# Substitutions in a minibinder against ribonuclease P protein subunit p14

The target was ribonuclease P protein subunit p14, from Gnathostomata.

Target sequence: MPAPATTYERIVYKNPSEYHYMKVRLEFQDGGVGLNAAQFKQLLISALKELFGEVDAALPLDVLTYEEKTLSAILRICSSGLVKLWSSLTLLGSYKGKNCAFRVIQVSPFLLALSGNSRELVLN

Starting binder: DRRLRAALRELRALLQEVVEAGGGSAITASNAAGFADFFLDNEEDFSDEQQRESVFMLELVVARLKHRSVAEMRRLVEAFKREVYRNQ

Here is the predicted structure of the unmutated complex.
């Protein structure tokens, strides 16, 4: 028989994360349109506005990294806005009349969970 | 909440059926599946409000794959906000 387990209370980690980090890539159906960092962020904001309106589009949203060649980014969003951001990007279908979509690649409350792929993006 | 978890699992399964029936883009389906899986895997990290919001938004994504317009979805989002966020 195993020895009686040492009594410990497993403290459930209940410190909700203040932010979530999302790795995304914008993909065009019919070839690429270039976007600089400002245009990329404006597209994200526009997607939020279209679905949730102006007030909710003012959620704290940061583009932490952006790779113009691949249209890939790591975003930071306050955790209360995660559902709104994820759904808005999922429902986006066009940019400047061209069919496109955001692919959500990874989501985590921890930036370092994304860092392996971020190094590859940065080292381009 | 067990009811919210069951709703997310049901919507996750429905999403697969809609995509296999030819609805929507592969990227939309992939994002929605990841969305459902993320909230199922991490439900204790989110408030009841966020969990209700996740279920509602997944329902909207499924409706989009069935060709509802963005304007219709915005009206549903506004109705949802009035019902769920009462003080906002």
């Amino acid at each position: 028989m195993p020895a009686p387990a040492t009594t410990y209370e497993r403290i459930v980690y209940k410190n909700p994360s203040e932010y979530h980090y999302m790795k995304v890539r914008l993909e065009f159906q019919d070839g690429g349109v270039g976007l600089n960092a400002a245009q990329f962020k404006q597209l994200l904001i526009s997607a939020l506005k279209e679905l949730f309106g102006e007030v909710d589009a003012a959620l704290p949203l940061d583009v932490l990294t952006y790779e113009e060649k691949t249209l890939s980014a790591i975003l930071r969003i306050c955790s209360s806005g995660l559902v709104k951001l994820w759904s808005s990007l999922t429902l986006l279908g066009s940019y400047k009349g061209k069919n496109c979509a955001f692919r959500v690649i990874q989501v985590s409350p921890f930036l370092l969970a994304l860092s392996g792929n971020s190094r590859e993006l940065v080292l381009n | 909440d067990r009811r919210l978890r069951a709703a997310l699992r049901e919507l996750r399964a429905l999403l697969q059926e809609v995509v296999e029936a030819g609805g929507g883009s592969a990227i939309t389906a992939s994002n929605a599946a990841g969305f459902a899986d993320f909230f199922l895997d991490n439900e204790e990290d989110f408030s009841d409000e966020q969990q209700r919001e996740s279920v509602f938004m997944l329902e909207l994504v499924v409706a989009r794959l069935k060709h509802r317009s963005v304007a219709e979805m915005r009206r549903l989002v506004e109705a949802f906000k009035r019902e769920v966020y009462r003080n906002q």

All structures and outcomes below came from computational prediction, and none was measured in the laboratory.

## Candidate 1: Asn31→Asp/Phe38→Leu/Phe39→Leu

When Asn31→Asp/Phe38→Leu/Phe39→Leu was introduced into the starting binder, predicted binding declined sharply. In helix 2, Asn31 had hydrogen-bonded to target Trp86, Thr90 and the backbone of Phe102 and Val104. Phe38 had rested against target His20, Trp86 and Val107, and Phe39 against Val83. The candidate could not be placed reliably. Aspartate lacks asparagine's side-chain hydrogen-bond donor, a plausible liability, though two aromatic rings were also removed.

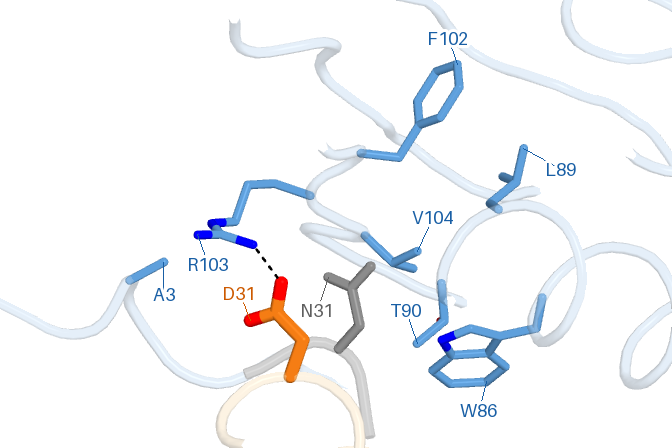
Asn31→Asp, with the old side chain gray, the new one orange and target residues, including Trp86, Thr90 and Val104, blue. Dashes in these pictures mark polar contacts in a single prediction; a bond that most other predictions lack is treated as absent in the text.

## Candidate 2: Ser30→Tyr/Asn31→Ile/Gln50→Arg

Built from the starting binder, Ser30→Tyr/Asn31→Ile/Gln50→Arg was predicted to bind far more weakly. No dependable binding arrangement emerged. Ser30 had grazed target Arg103, and Gln50, in helix 3, had hydrogen-bonded to the backbone of target Ser79. Isoleucine cannot reproduce the side-chain hydrogen bonds of Asn31, although the bulkier tyrosine and arginine may also have interfered.

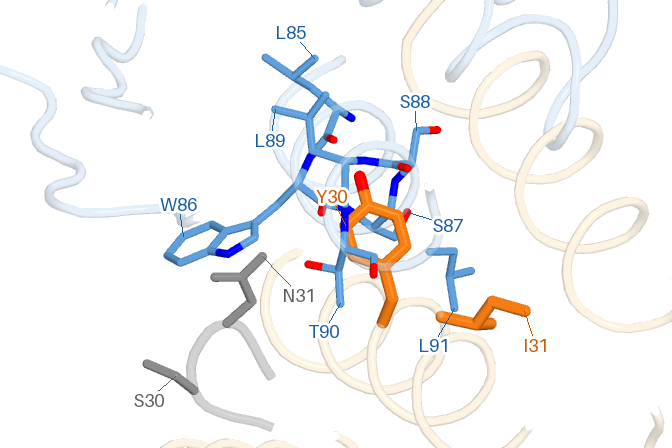
Asn31→Ile and Ser30→Tyr, overlaid on the earlier pose near target Trp86, Ser87 and Thr90.

## Candidate 3: Phe46→Gln/Tyr85→Trp

Compared with the starting binder, Phe46→Gln/Tyr85→Trp produced looser predicted binding. Binder loop residue 46 lost its contact with target His20. In helix 4, Trp85 lay against target Phe52 and Lys84, where tyrosine had only brushed Lys84, but the salt bridge from binder Glu53 to that lysine disappeared. The added packing apparently did not offset the losses.

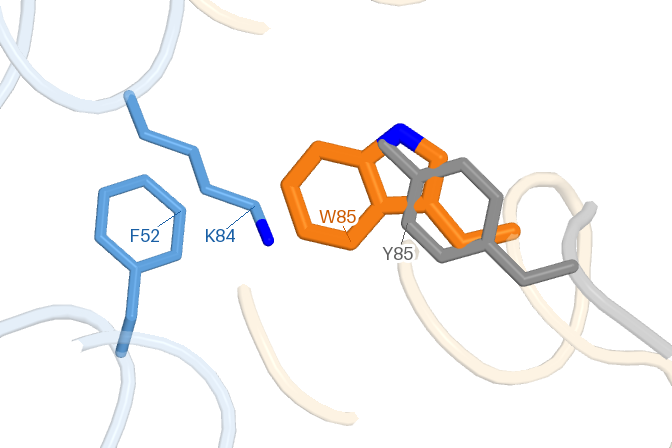
Tyr85→Trp beside target Phe52 and Lys84.

## Candidate 4: Phe38→Met/Phe39→Asn/Tyr85→Asn

In the modelled complex, Phe38→Met/Phe39→Asn/Tyr85→Asn was a strongly affinity-reducing change. The two phenylalanines had covered target His20, Val83, Trp86 and Val107, while Tyr85 had made only marginal contact. Removing aromatic surface from this largely nonpolar patch may have mattered, but the candidate's placement was too uncertain to show new contacts.

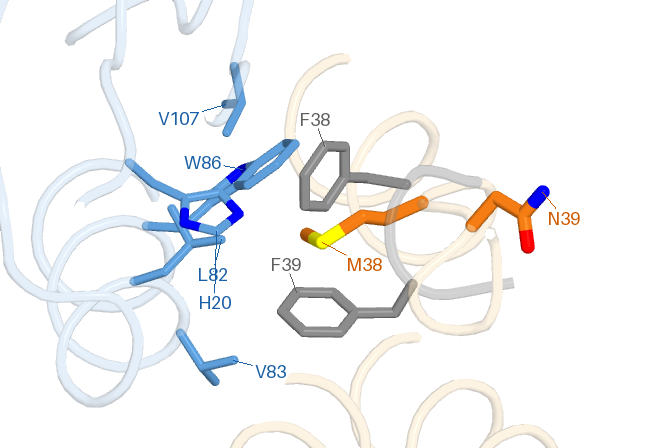
Phe38→Met and Phe39→Asn near target His20, Val83, Trp86 and Val107.

## Candidate 5: Ala6→Arg/Met57→Phe

According to the model, Ala6→Arg/Met57→Phe probably boosted affinity, and the candidate became the working design. In helix 3, Met57 had contacted target Phe52, Val83 and Ser87; Phe57 lay against Trp86, Ser87 and Thr90. Binder Phe38 lost target His20. Position 6, in helix 1, had no persistent contact before or after. A rigid ring may suit this face of the target helix, though neither substitution was tested alone.

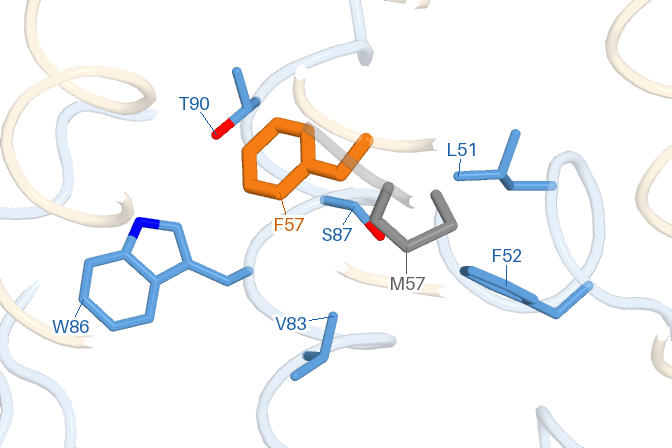
Met57→Phe among target Phe52, Val83, Trp86, Ser87 and Thr90.

## Candidate 6: Asp48→Asn/Leu76→Phe

Following Asp48→Asn/Leu76→Phe, the complex was predicted to be about as stable as that of the working design. Neither binder position, in helices 3 and 4 respectively, engaged the target consistently before or after, which fitted the outcome. The substitutions were not kept.

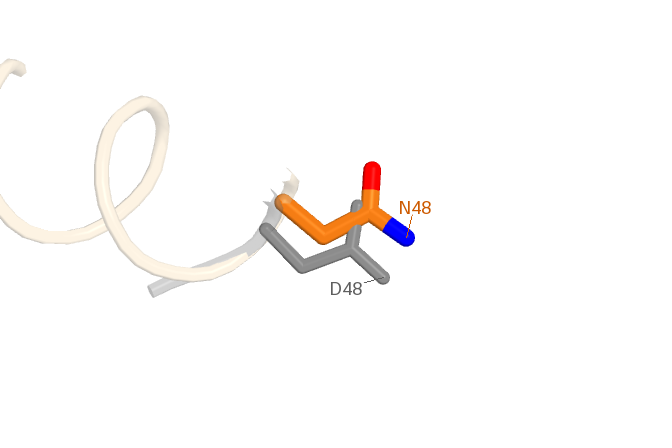
Asp48→Asn, with no target residue close enough to draw.

## Candidate 7: Phe38→His/Gln50→Leu/His67→Ser

When Phe38→His/Gln50→Leu/His67→Ser was introduced into the working design, predicted binding improved greatly, and all three substitutions were carried forward. His38 kept target Trp86 but gave up Leu82 and Val107. Leu50 retained target Val83 and exchanged the hydrogen bond to Ser79 for packing against Ser80. Binder loop residue 67 remained outside the interface.

Leucine may be easier than glutamine to bury beside target Val83. However, binder Phe46 and Val77 lost packing, and binder Glu49 lost a salt bridge to target Lys84, so the contacts did not readily explain such a large gain.

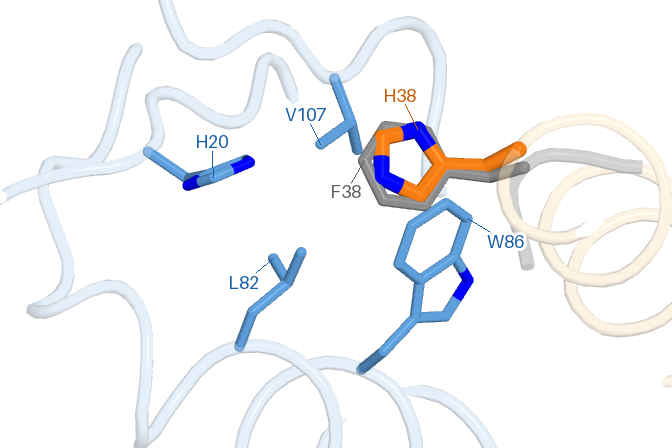
Phe38→His near target His20, Leu82, Trp86 and Val107.

## Candidate 8: Thr28→Ser/His38→Leu/Arg64→Phe

Built from the new working design, Thr28→Ser/His38→Leu/Arg64→Phe was predicted to be much the weaker binder. Ser28 gained a hydrogen bond to the backbone of target Thr90, Leu38 reached target Val107 as well as Trp86, and Phe64 kept arginine's contact with target Leu91. Despite further gains elsewhere, binder Ile27, Leu50 and Glu53 lost packing against target Glu27, Ser80 and Lys84, respectively. These mixed changes left the cause unclear.

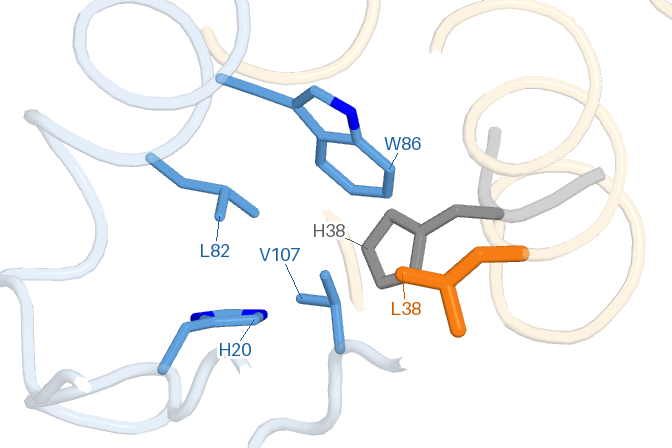
His38→Leu near target His20, Leu82, Trp86 and Val107.

## Candidate 9: Gly34→Val/Leu50→Gly/Arg64→Phe

Relative to the working design, Gly34→Val/Leu50→Gly/Arg64→Phe produced far looser computed binding. Val34 pressed against target Trp86, which glycine had only grazed, while Gly50 lost target Ser80 and Val83. Phe64 still met target Leu91. The binder shifted, losing packing against target Lys84 and Phe52. Crowding at position 34 and a flexible glycine in helix 3 could each have contributed.

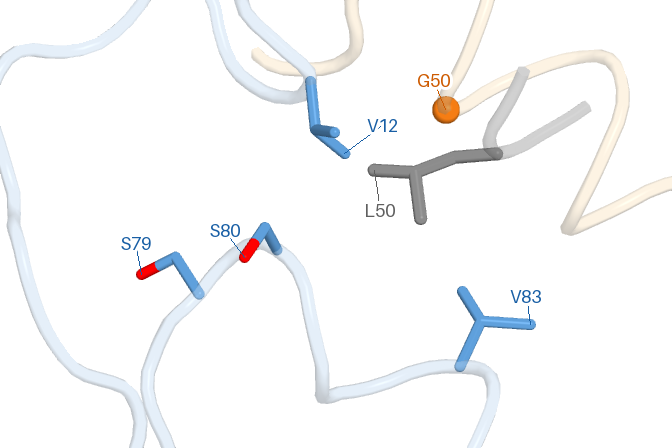
Leu50→Gly beside target Ser79, Ser80 and Val83.

## Candidate 10: Phe35→Tyr/Leu50→Ile

Phe35→Tyr/Leu50→Ile was computed to be a strongly affinity-reducing change. Tyr35, in helix 2, preserved the contacts with target Val83 and Trp86, whereas Ile50 kept target Ser80 but lost Val83. Binder Phe57 gained target Val83, and binder Phe56 lost target Phe52. Burying a hydroxyl or putting a β-branched side chain in the helix may have been costly, however conservative the pair looked.

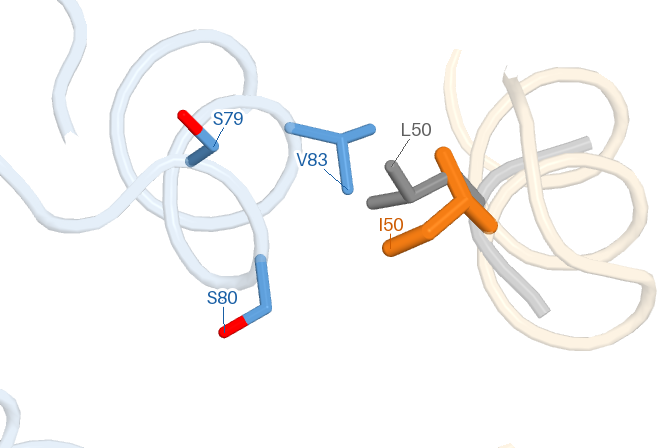
Leu50→Ile beside target Ser79, Ser80 and Val83.

## Candidate 11: Ile27→Glu/Phe57→Met

The model indicated that Ile27→Glu/Phe57→Met probably lowered affinity by a wide margin. Binder Ile27, in helix 2, had lain across the target's strand residues Glu27, Ala101 and Arg103. The new glutamate formed a salt bridge with Arg103 but approached the target's Glu27, suggesting repulsion. Met57 traded target Thr90 for Val83, and binder Asn31 lost its hydrogen bond to that threonine. Either substitution could have hurt.

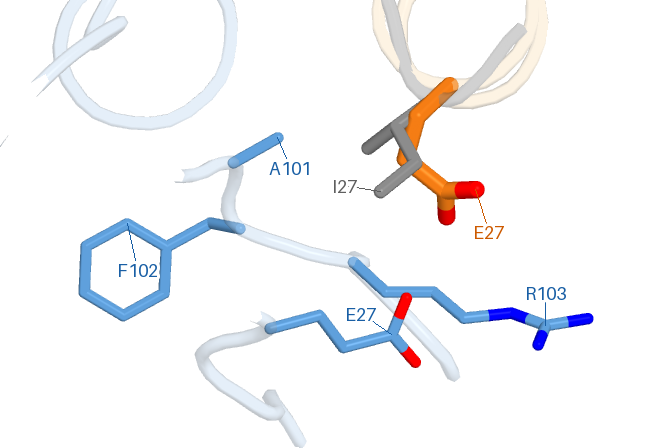
Binder Ile27→Glu facing target Glu27, Ala101 and Arg103.

## Candidate 12: Glu44→Gln/Phe56→Met/Leu60→Tyr

After Glu44→Gln/Phe56→Met/Leu60→Tyr, the modelled complex was about equally stable, and the working design was retained. Gln44 lost the salt bridge to target Lys14, and Met56 lost target Phe52. Tyr60, like leucine, contacted target Leu51 and Leu91. The two lost interactions appeared dispensable, unless tyrosine compensated for them.

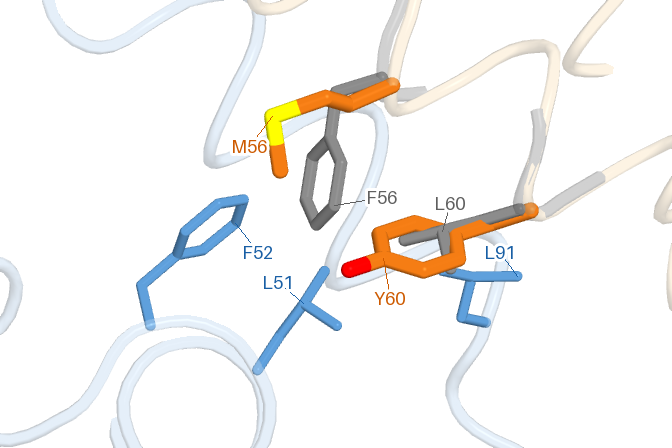
Leu60→Tyr and Phe56→Met near target Leu51, Phe52 and Leu91.

## Candidate 13: Leu50→Met/Phe56→Tyr

When Leu50→Met/Phe56→Tyr was introduced, predicted binding held roughly steady. Met50 kept target Val83 without Ser80, and Tyr56 stayed against target Phe52. Binder Phe46 gained target Val83, while binder Leu60 lost target Leu51. A flexible nonpolar side chain seemed an adequate stand-in at position 50, but the pair was not adopted.

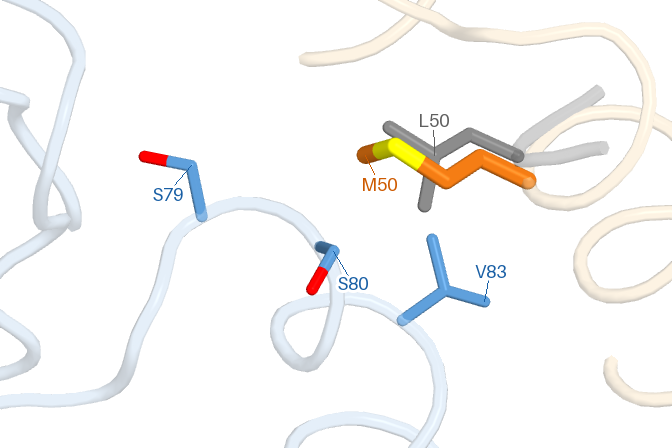
Leu50→Met beside target Ser79, Ser80 and Val83.

## Candidate 14: Phe35→Glu/Leu60→Ala/Val61→Ile

Made from the working design, Phe35→Glu/Leu60→Ala/Val61→Ile was a far weaker binder in the prediction. It found no convincing position on the target. Glu35 put a charge where a ring had met target Val83 and Trp86, and Ala60 shortened the side chain that had reached target Leu51 and Leu91. Both plausibly undermined hydrophobic packing. Val61 had only skimmed target Thr90.

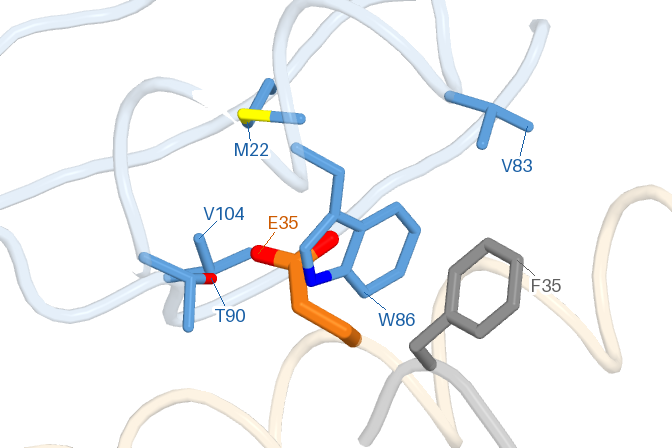
Phe35→Glu, overlaid on the earlier pose near target Val83, Trp86 and Thr90.

## Candidate 15: Ile27→Trp/Phe35→Val

Against the working design, Ile27→Trp/Phe35→Val gave much looser predicted binding. Trp27 kept target Glu27 and Ala101 but lost Arg103, and Val35 kept target Trp86 but lost Val83. The binder moved, gaining helix 4 contacts while losing others, including the hydrogen bond from Asn31 to target Thr90. Enlarging one side chain and shrinking another may have unseated helix 2.

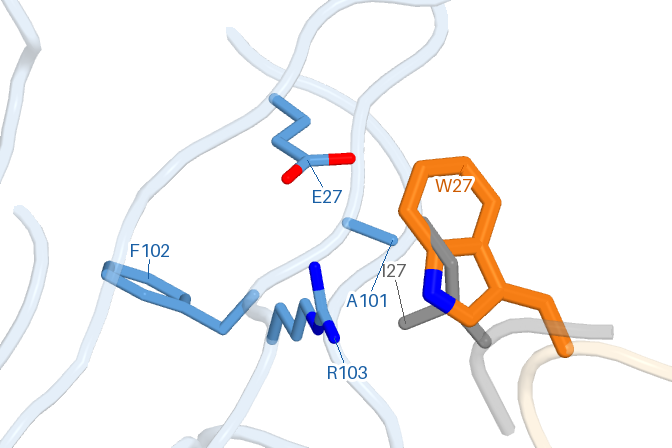
Binder Ile27→Trp facing target Glu27, Ala101 and Arg103.

## Candidate 16: Asp45→Glu/Asp48→Asn

For the modelled complex, Asp45→Glu/Asp48→Asn was a severely affinity-reducing change. Binder position 45 went from no persistent contact to brushing target Asn15 and Pro16, and position 48 remained uninvolved. The contacts did not explain the decline.

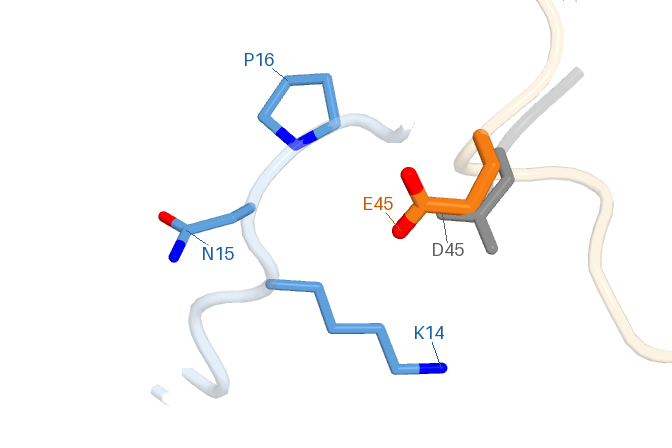
Asp45→Glu near target Lys14, Asn15 and Pro16.

## Candidate 17: Gln16→Glu/Phe56→Arg

By the model's estimate, Gln16→Glu/Phe56→Arg probably left affinity about the same, and the pair was not kept. Binder position 16 stayed outside the interface. Arg56 lost target Phe52, and binder Leu60 lost target Leu51, again suggesting that position 56 did not need an aromatic ring.

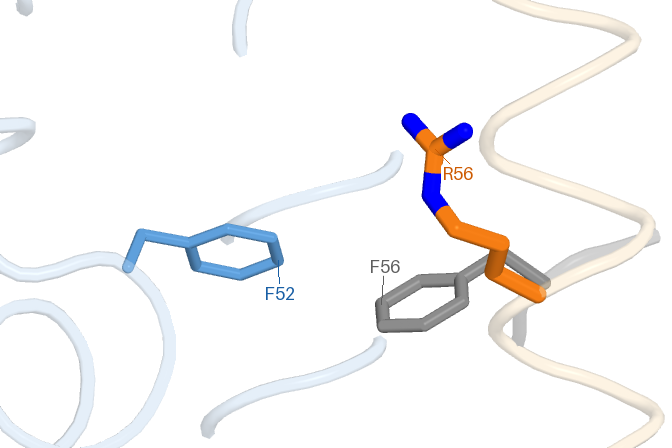
Phe56→Arg beside target Phe52.

## Candidate 18: Ile27→Asp/Phe35→Tyr/His38→Thr

Following Ile27→Asp/Phe35→Tyr/His38→Thr, the predicted complex was far less stable. Of isoleucine's contacts, Asp27 retained only a faint one with target Ala101. Tyr35 lost target Val83, though both it and Thr38 still met target Trp86. The binder shifted, gaining packing against target Leu51 but losing it at Ser80, Lys84 and Phe52. Three more polar side chains may have matched helix 2 poorly to the target.

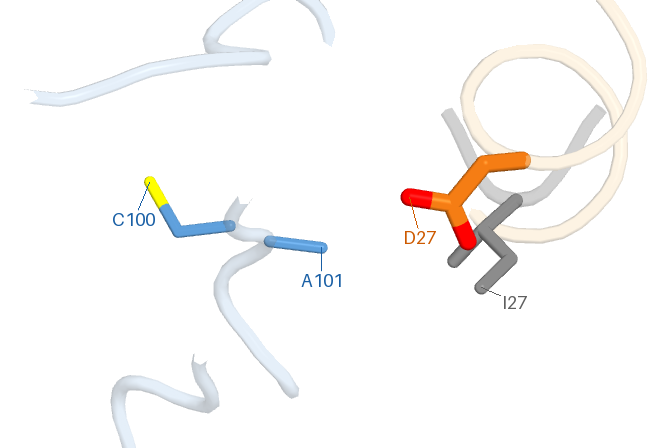
Ile27→Asp near target Cys100 and Ala101, with the old binder overlaid on the new pose.

## The resulting design

Candidate 7 was the best design overall. It carried Ala6→Arg/Phe38→His/Gln50→Leu/Met57→Phe/His67→Ser and was predicted to bind far better than the starting binder, with a confidently modelled interface.

Final binder: DRRLRRALRELRALLQEVVEAGGGSAITASNAAGFADHFLDNEEDFSDELQRESVFFLELVVARLKSRSVAEMRRLVEAFKREVYRNQ

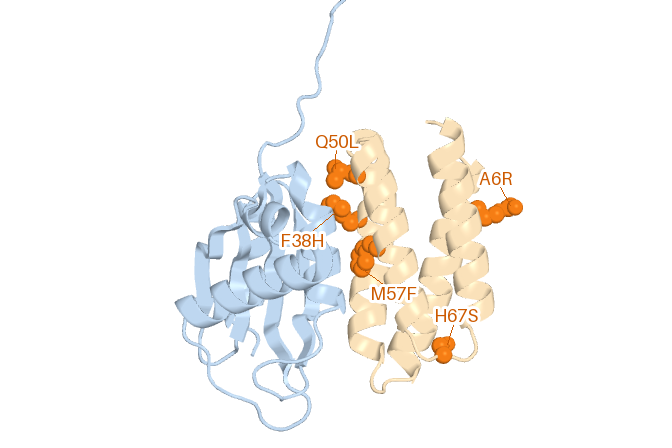
The final complex, with the target pale blue, the binder pale orange and side chains that differ from the start as orange spheres.

## What the predictions favored

The predictions favored a binder whose helices 2 and 3 covered the target helix bearing Val83, Trp86, Thr90 and Leu91. Because every candidate combined substitutions, preferences at single positions remained inferences.

On binder helix 2, they favored a medium-sized nonpolar Ile27 against the target's strands, Asn31 for hydrogen bonds to target Thr90 and the strand backbone, and Phe35 against target Val83 and Trp86. Glycine at 34 and histidine at 38 sat beside the same tryptophan in the best design.

On binder helix 3, they favored leucine or methionine at 50 to reach target Val83, phenylalanine at 57 over target Trp86 and Thr90, and a sizeable leucine or tyrosine at 60 against target Leu91. Binder Glu53 supplied a salt bridge to target Lys84. Binder position 56 was permissive, and the Glu44 salt bridge appeared optional.

The predictions disfavored candidates that replaced binder Asn31 or Phe35, even conservatively, put an acid or tryptophan at 27, or put glycine or isoleucine at 50. New contacts repeatedly failed to compensate when the existing hydrogen bonds and packing were disturbed.